Designing a nanobody against the PRC barrel domain of RimM

The target is the PRC barrel domain of Deinococcus radiodurans ribosome maturation factor RimM: EGTFYYHDLRGLEVYGAGGERLGTVSDVMDAGHQDLLVVDYGGGTSFVPLQAPYVEVPLAGGKPGAVHLTADAPAGL

The starting binder is a 115-residue nanobody: QLQLVESGGGLVQAGGSMRLSCAASRNIDFILMGWHRQAPGKQRELVAKIFDTYTDYADSVKGRFTISRDNTKNTVYLQMNSLKVEDTAVYYCAAFSFDEGQTYWGQGTQVTVSS

In silico complex, binder last:
Amino acid sequence: EGTFYYHDLRGLEVYGAGGERLGTVSDVMDAGHQDLLVVDYGGGTSFVPLQAPYVEVPLAGGKPGAVHLTADAPAGL
Amino acid sequence: QLQLVESGGGLVQAGGSMRLSCAASRNIDFILMGWHRQAPGKQRELVAKIFDTYTDYADSVKGRFTISRDNTKNTVYLQMNSLKVEDTAVYYCAAFSFDEGQTYWGQGTQVTVSS
């Protein structure tokens, strides 16, 4: 369909707004009012709200293939 | 609003230990918490951060510092062991709210490591 399960995101490559590879998805977690994408970038962990306009997850054959961060994604700490 | 109050700073000899505390004015579940520090003449730098069970540390403190939280007290801690003179700085508690997109800062607590 046009849907996917959060466990399907684990292990996917994460790309930045400029197309650069940033790391991989290690988890998706509940943060109260929104879900967070947990990104392992090799030297640490970052957290990105799993929602538009911050994150795009194109589907190929109904399955997510990669995660793309947009320029609007918050930086956090 | 989220208010942060640091405590536990002071003077300590090199090689010693110190624990900093940061009490938050409201529930910190789902808030990204961290400690930053600023030494004289230097830019403020991240020391450690914690969200749920995830922790990250600056390379300069890995293995010596431990960040933790007590959900029942809305409090975050920084246990600092094997302290070095270069750890001397003002340490700031920080909180980032994903819902608000906003960072809150404490007033800072001075840590001075004497040789």

Residues are numbered sequentially along each chain, not by an antibody scheme. The site centres on a hydrophobic strand surface formed by the target's Met29, Leu36, Val38 and Phe47, covered by the binder's Phe51 and Tyr54 from CDR2 and Phe98 from CDR3. Around it, binder Phe30 in CDR1 lies against target residues 30 to 32, while binder Leu32, Ala94 and Phe96 gather around target Leu77.

All structures and binding changes here are computed predictions, not laboratory measurements. Each trial is compared with the baseline, the best design so far.

1. Is predicted binding diminished by changing phenylalanine 30 to tyrosine, lysine 49 to threonine and phenylalanine 51 to leucine? Result: No, it is enhanced, and all three substitutions enter the baseline. The smaller Leu51 keeps target Met29 and Phe47 but loses Leu36. Tyr30 stays on target Ala31 and Gly32 while leaving Asp30, and Thr49 trades a hydrogen bond to the target's Thr45 backbone for contact with Leu77. Binder Phe96 also reaches target Pro74. The overall fit may be better, but no single substitution can be credited.

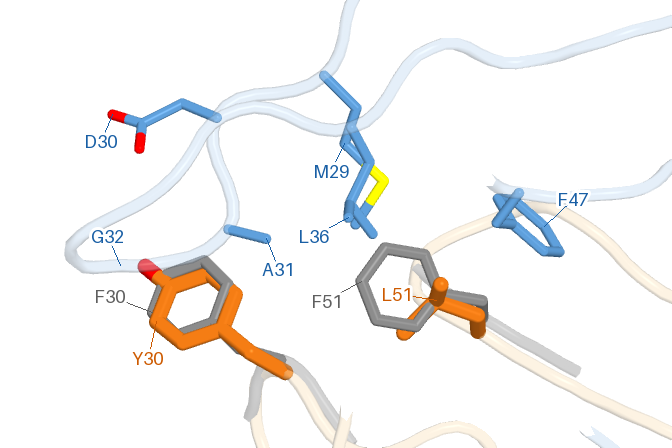
Phenylalanine 51 to leucine and phenylalanine 30 to tyrosine, with old side chains gray, new ones orange and target residues, including Met29, Ala31 and Phe47, blue. Dashes in these pictures mark polar contacts in a single prediction; the description keeps to bonds found in a majority of the models.

2. Do tyrosine 30 to phenylalanine, leucine 51 to phenylalanine and phenylalanine 98 to leucine give the target a stronger partner? Result: No, a far weaker one is predicted, with no reliable placement on the target. Two substitutions merely restore starting residues, so suspicion falls on losing the Phe98 ring, which lies against target Leu36, Phe47 and Pro49 in the baseline.

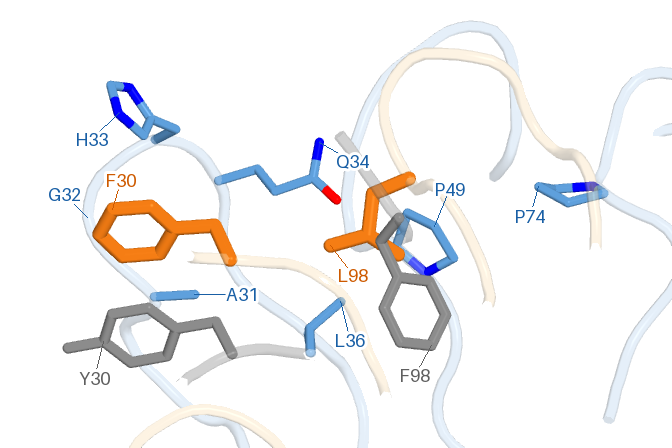
Phenylalanine 98 to leucine and tyrosine 30 to phenylalanine, with target Ala31, Gly32, Leu36 and Pro49.

3. Is the variant with tyrosine 30 to phenylalanine, aspartate 52 to glutamate and phenylalanine 96 to arginine a stronger binder? Result: No, it is predicted to be far weaker, and its position is uncertain. In the baseline, binder Asp52 touches target Met29, and Phe96 covers target Pro74, Gly76 and Leu77. A charged arginine plausibly suits that nonpolar patch poorly, though the other substitutions may contribute.

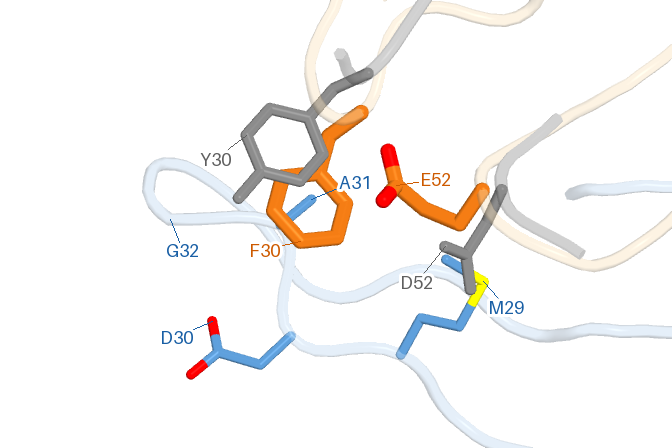
Tyrosine 30 to phenylalanine and aspartate 52 to glutamate, with target Met29 through Gly32.

4. Do tyrosine 30 to asparagine and phenylalanine 98 to leucine make the binder stickier? Result: No, it is modelled as much less sticky, without a dependable bound structure. Two rings disappear, one from target Ala31 and Gly32 and one from the hydrophobic centre. The smaller replacements probably cannot cover the same surface.

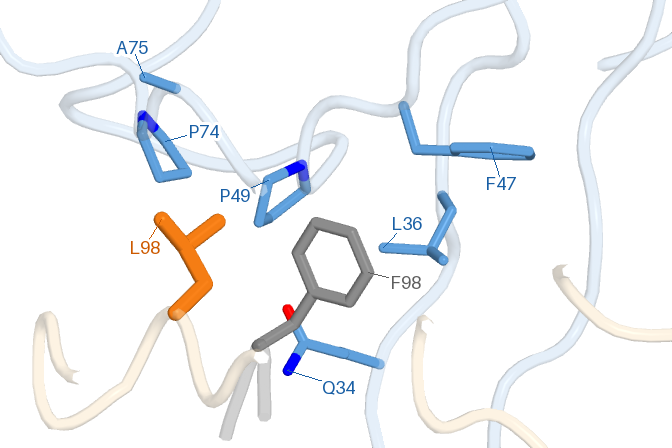
Phenylalanine 98 to leucine, laid onto the baseline pose beside target Leu36, Phe47 and Pro49.

5. Are leucine 51 to isoleucine and tyrosine 54 to arginine favourable for binding? Result: No, the prediction is unfavourable. Ile51 keeps leucine's partners. Arg54 turns a hydrogen bond with target Asp27 into a salt bridge and still touches Phe47, but loses Val38. Binder Thr49 and Asp52 also lose target Leu77 and Met29, respectively. The new charge pair apparently fails to repay the lost packing.

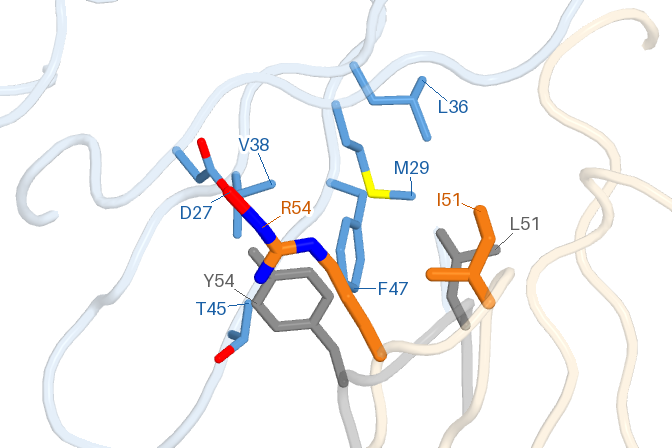
Tyrosine 54 to arginine and leucine 51 to isoleucine, with target Asp27, Met29, Val38 and Phe47.

6. Is predicted binding diminished by threonine 49 to isoleucine and phenylalanine 98 to arginine? Result: Yes, greatly, and no trustworthy complex emerges. Isoleucine could in principle suit Thr49's nonpolar partner, target Leu77. The likelier problem is Arg98, which would bring a charge to the target's Leu36, Phe47 and Pro49, where shedding water is costly.

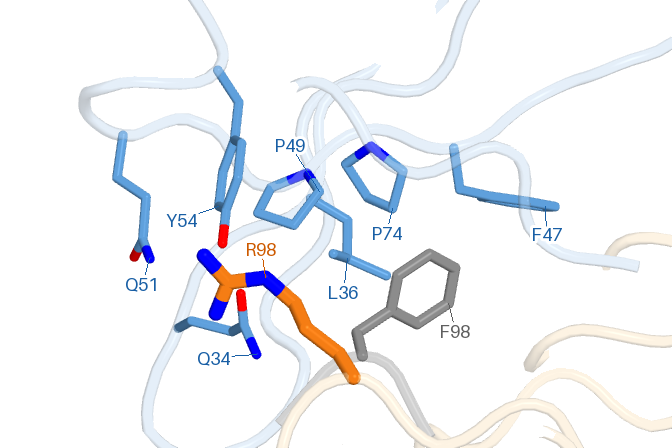
Phenylalanine 98 to arginine, laid onto the baseline pose beside target Leu36, Phe47 and Pro49.

7. Do leucine 32 to glycine and phenylalanine 98 to leucine give the target a stronger partner? Result: No, a far weaker one is expected, and it cannot be placed with confidence. Glycine removes the side chain that touches target Phe47, Gly76 and Leu77. Since binder Phe98 also meets Phe47, the pair probably uncovers that ring from two directions.

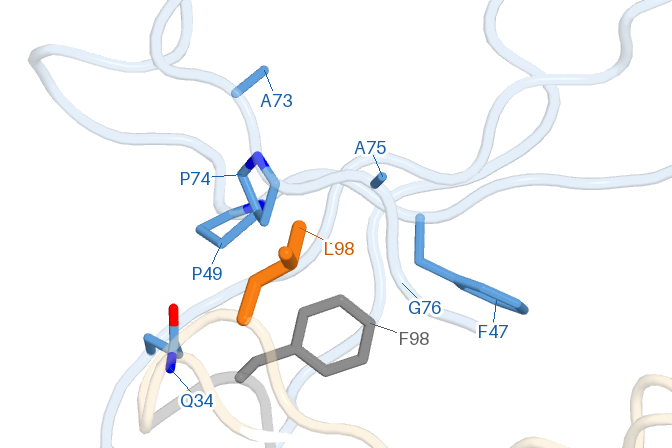
Phenylalanine 98 to leucine, laid onto the baseline pose beside target Phe47, Pro49 and Pro74.

8. Is the variant with threonine 49 to lysine and threonine 53 to arginine a stronger binder? Result: Yes, it is predicted to be stronger, and both substitutions join the baseline. The restored Lys49 leaves target Leu77 and regains its hydrogen bond to the Thr45 backbone, while binder Ala94 picks up Leu77. Where Thr53 has no steady contact, Arg53 forms a salt bridge with target Asp27. Unlike in trial 5, this bridge comes without sacrificing binder Tyr54. Either substitution, or both, may supply the gain.

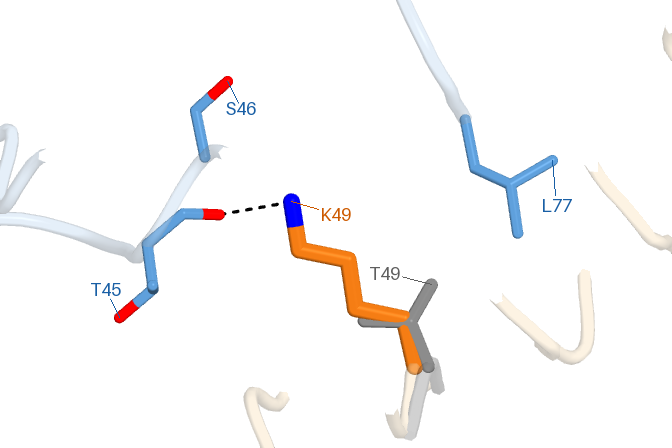
Threonine 49 to lysine, with target Thr45, Ser46 and Leu77.

9. Do leucine 32 to glutamate and aspartate 52 to serine make the binder stickier? Result: No, it is computed to be about equally sticky, so the baseline stays. Glu32 preserves contact with target Phe47 and Leu77 and adds a hydrogen bond to the Leu77 backbone. Ser52 keeps target Met29, and binder Phe98 gains target Pro74 and Gly76. The cost of partly burying a carboxylate may cancel these gains.

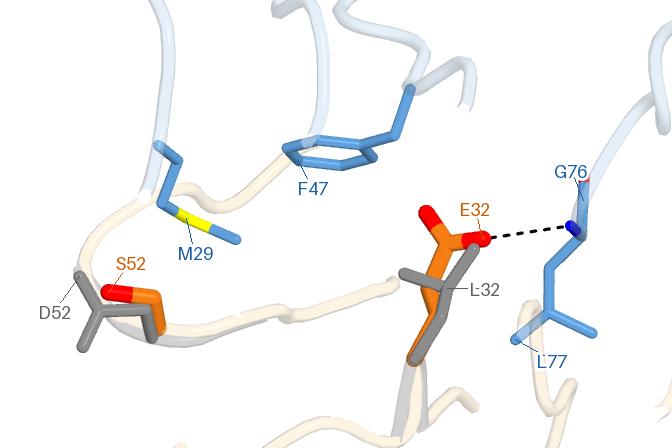
Leucine 32 to glutamate and aspartate 52 to serine, with target Met29, Phe47 and Leu77.

10. Are aspartate 29 to glycine, tyrosine 30 to phenylalanine and leucine 51 to phenylalanine favourable for binding? Result: No, they are predicted to be unfavourable. Binder position 29 has no steady contact either way, Phe30 keeps target Ala31 and Gly32, and Phe51 even adds target Leu36. The contacts do not explain the loss, although it agrees with trial 1 in favouring designs with Tyr30 and Leu51.

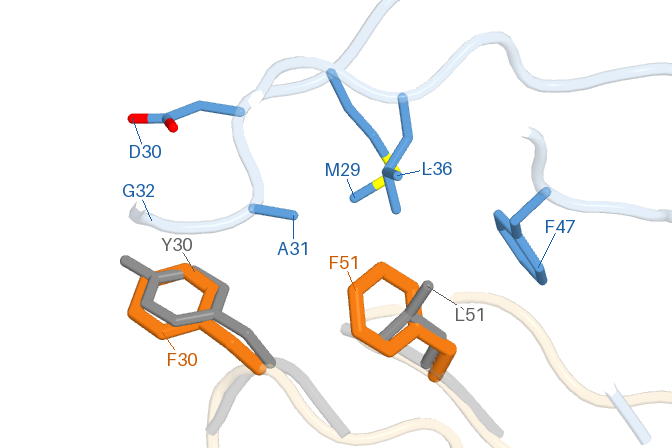
Leucine 51 to phenylalanine and tyrosine 30 to phenylalanine, with target Met29, Ala31, Leu36 and Phe47.

11. Is predicted binding diminished by isoleucine 31 to aspartate and glycine 101 to methionine? Result: No, it is greatly enhanced, and both substitutions are carried forward. Neither old residue has a steady partner, nor does Asp31. Met101, however, reaches the target's Tyr54 and Pro74. Its flexible, nonpolar side chain probably extends the hydrophobic interface, though an indirect contribution from Asp31 remains possible.

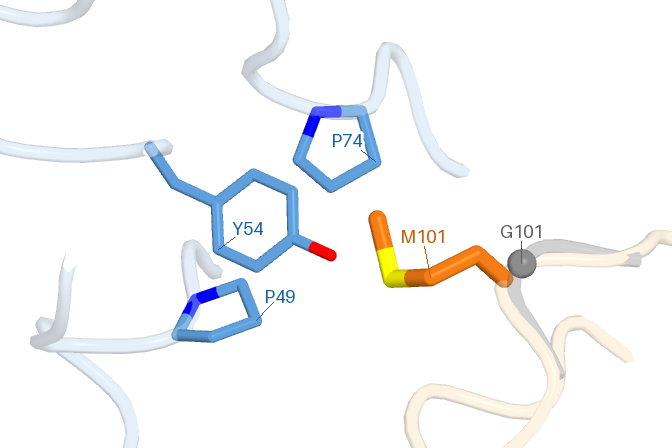
Glycine 101 to methionine, with target Pro49, Tyr54 and Pro74.

12. Do serine 97 to aspartate and methionine 101 to glycine give the target a stronger partner? Result: No, a far weaker one is predicted. Gly101 gives up target Tyr54 and Pro74, and binder Leu32 loses target Gly76. This supports a role for Met101, but Asp97, although it lacks steady contacts just as serine does, could also disturb CDR3.

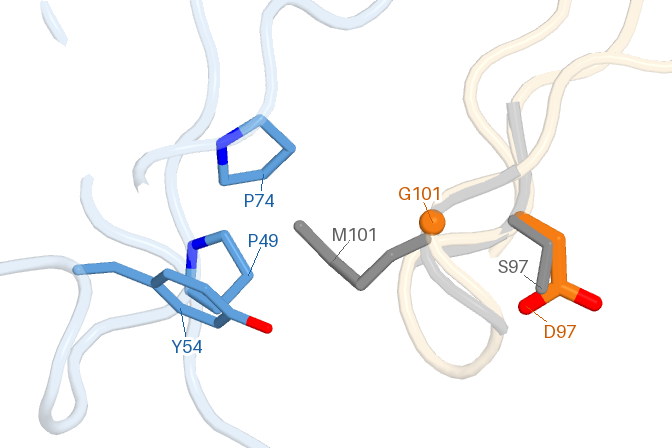
Methionine 101 to glycine and serine 97 to aspartate, with target Pro49, Tyr54 and Pro74.

13. Is the variant with tyrosine 54 to lysine and phenylalanine 98 to leucine a stronger binder? Result: No, it is modelled as far weaker, with no convincing bound arrangement. In the baseline, binder Tyr54 hydrogen bonds to target Asp27 and rests against Met29, Val38, Thr45 and Phe47. Lysine might pair with the acid but lacks a ring's broad face. Its effect cannot be separated from that of losing Phe98.

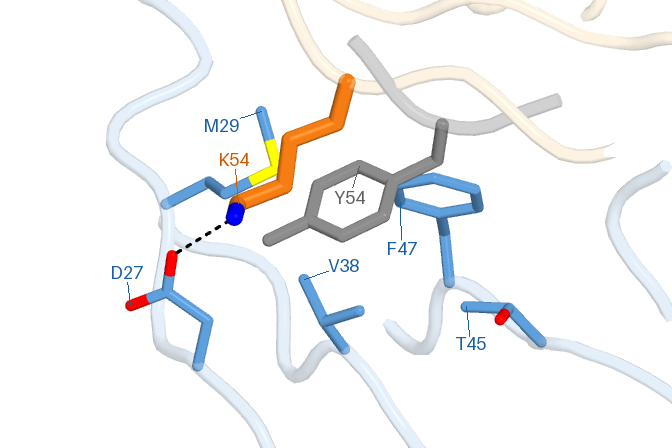
Tyrosine 54 to lysine, with target Asp27, Met29, Val38 and Phe47.

14. Do leucine 32 to glutamate, aspartate 52 to serine and threonine 103 to lysine make the binder stickier? Result: No, predicted stickiness is about equal, and none is kept. Glu32 and Ser52 make the same contacts as in trial 9, with Glu32 giving up target Gly76. Whereas Thr103 only grazes the target, Lys103 hydrogen bonds to the Gly76 backbone and lies against Leu77. Binder Lys49 and Phe98 gain contacts too, so a busier interface need not be a better one.

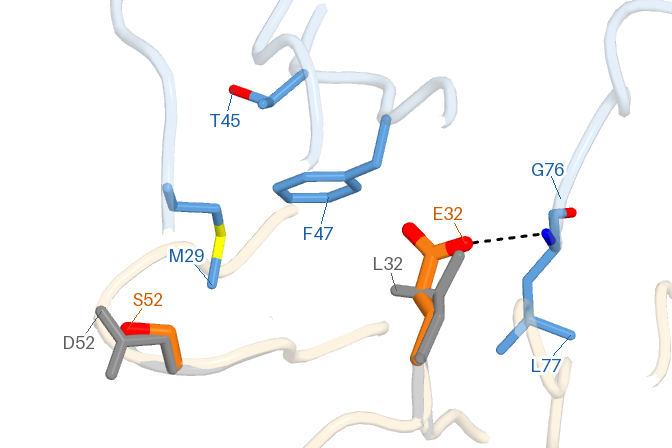
Leucine 32 to glutamate and aspartate 52 to serine, with target Met29, Phe47, Gly76 and Leu77.

15. Are alanine 95 to threonine and phenylalanine 96 to isoleucine favourable for binding? Result: No, they are computed to be strongly unfavourable. Ile96 keeps target Leu77 but loses Pro74 and Gly76, and Thr95 loses alanine's faint contact with Leu77. Binder Leu32 also leaves Gly76, and new contacts from Phe98 and Met101 do not compensate. A flat ring seems to span this target loop better than a short, branched side chain.

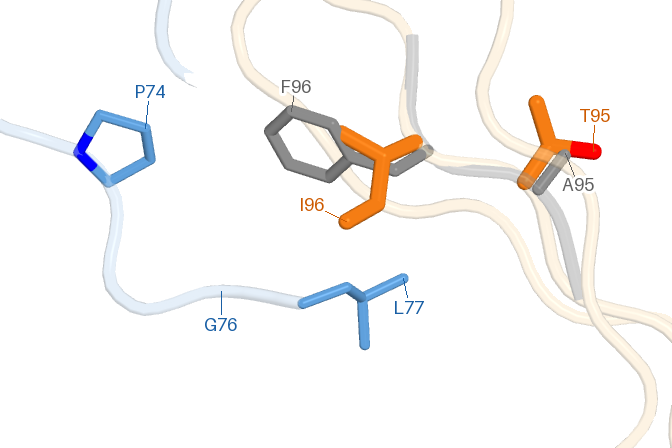
Phenylalanine 96 to isoleucine and alanine 95 to threonine, with target Pro74, Gly76 and Leu77.

16. Is predicted binding diminished by lysine 49 to threonine and methionine 101 to tyrosine? Result: Yes, sharply. Thr49 again exchanges the hydrogen bond to target Thr45 for contact with Leu77. Tyr101 keeps target Tyr54 and Pro74 and adds a hydrogen bond to the Asp72 backbone. Contacts alone do not explain so large a drop; the lost lysine bond or the ring's rigidity may contribute.

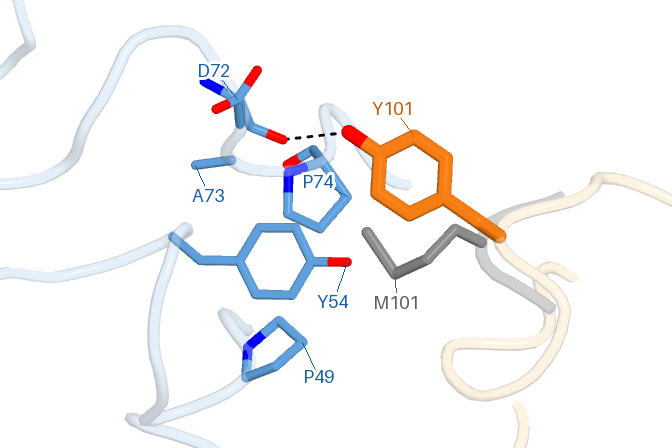
Methionine 101 to tyrosine, with target Tyr54, Asp72 and Pro74.

17. Do alanine 94 to leucine and phenylalanine 98 to isoleucine give the target a stronger partner? Result: No, a much weaker one is predicted. Ile98 keeps target Leu36 but exchanges Phe47 and Pro49 for Ala31 and Gln34. Leu94, despite its size, loses target Leu77. Binder Lys49 and Met101 gain contacts, but Phe96 loses target Pro74 and Gly76, and Leu32 also loses Gly76, suggesting that the disturbance spreads across the interface.

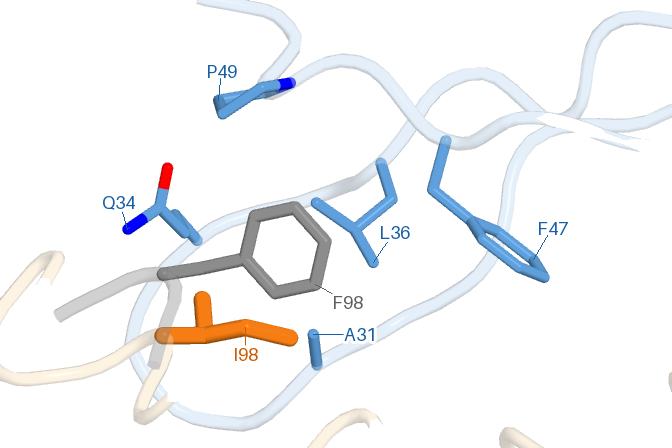
Phenylalanine 98 to isoleucine, with target Ala31, Gln34, Leu36, Phe47 and Pro49.

18. Is the variant with tyrosine 30 to leucine and aspartate 52 to threonine a stronger binder? Result: No, it is predicted to be weaker. Thr52 still touches target Met29, while Leu30 keeps target Ala31 but loses Gly32. A ring may lie better against the exposed backbone at glycine, although Thr52 could share responsibility.

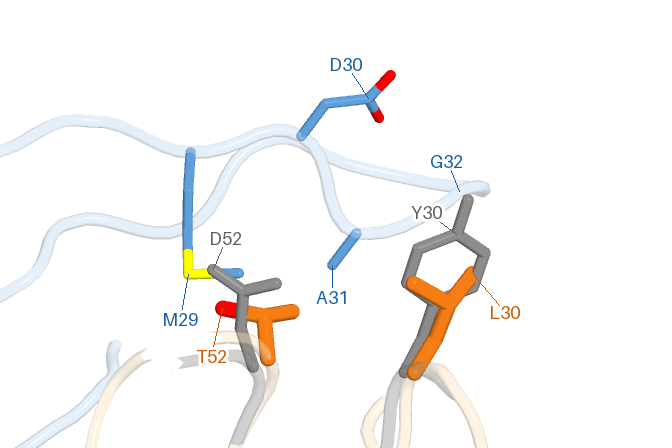
Tyrosine 30 to leucine and aspartate 52 to threonine, with target Met29, Ala31 and Gly32.

The best design is that of trial 11, predicted to bind far better than the start and with a confidently modelled interface: QLQLVESGGGLVQAGGSMRLSCAASRNIDYDLMGWHRQAPGKQRELVAKILDRYTDYADSVKGRFTISRDNTKNTVYLQMNSLKVEDTAVYYCAAFSFDEMQTYWGQGTQVTVSS

It differs from the start by Tyr30, Asp31, Leu51, Arg53 and Met101.

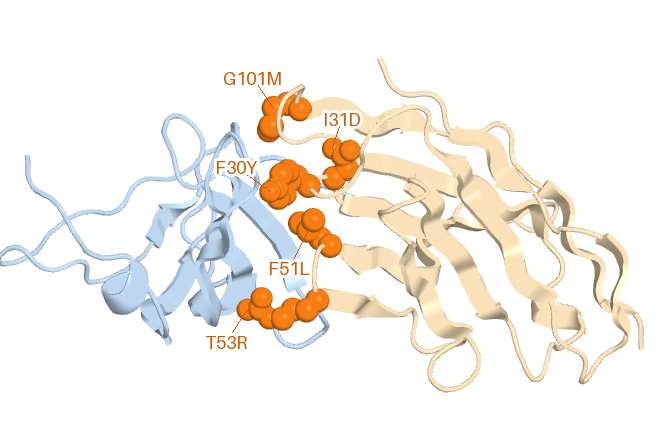
The final complex, with the target pale blue, the binder pale orange and side chains that differ from the start as orange spheres.

The predictions favour a binder that covers the target's hydrophobic surface with aromatic rings: Phe98 on target Leu36, Phe47 and Pro49, Phe96 on the loop from Pro74 to Leu77, and binder Tyr54 over target Val38 and Phe47. They also favour a flexible, nonpolar Met101 reaching target Tyr54 and Pro74, and Tyr30 together with Leu51. Among polar contacts, the favoured design pairs Arg53 with target Asp27 and Lys49 with the Thr45 backbone. Binder Asp56 and Asp99 supply further hydrogen bonds but are untested, while Glu32 with Ser52 is tolerated without benefit.

Because substitutions always come in groups, each preference is an inference. On that footing, the predictions argue against replacing the binder's rings at 54, 96 and 98 with aliphatic or positively charged side chains, against glycine or tyrosine at 101, and against giving up hydrophobic packing to gain a polar bond.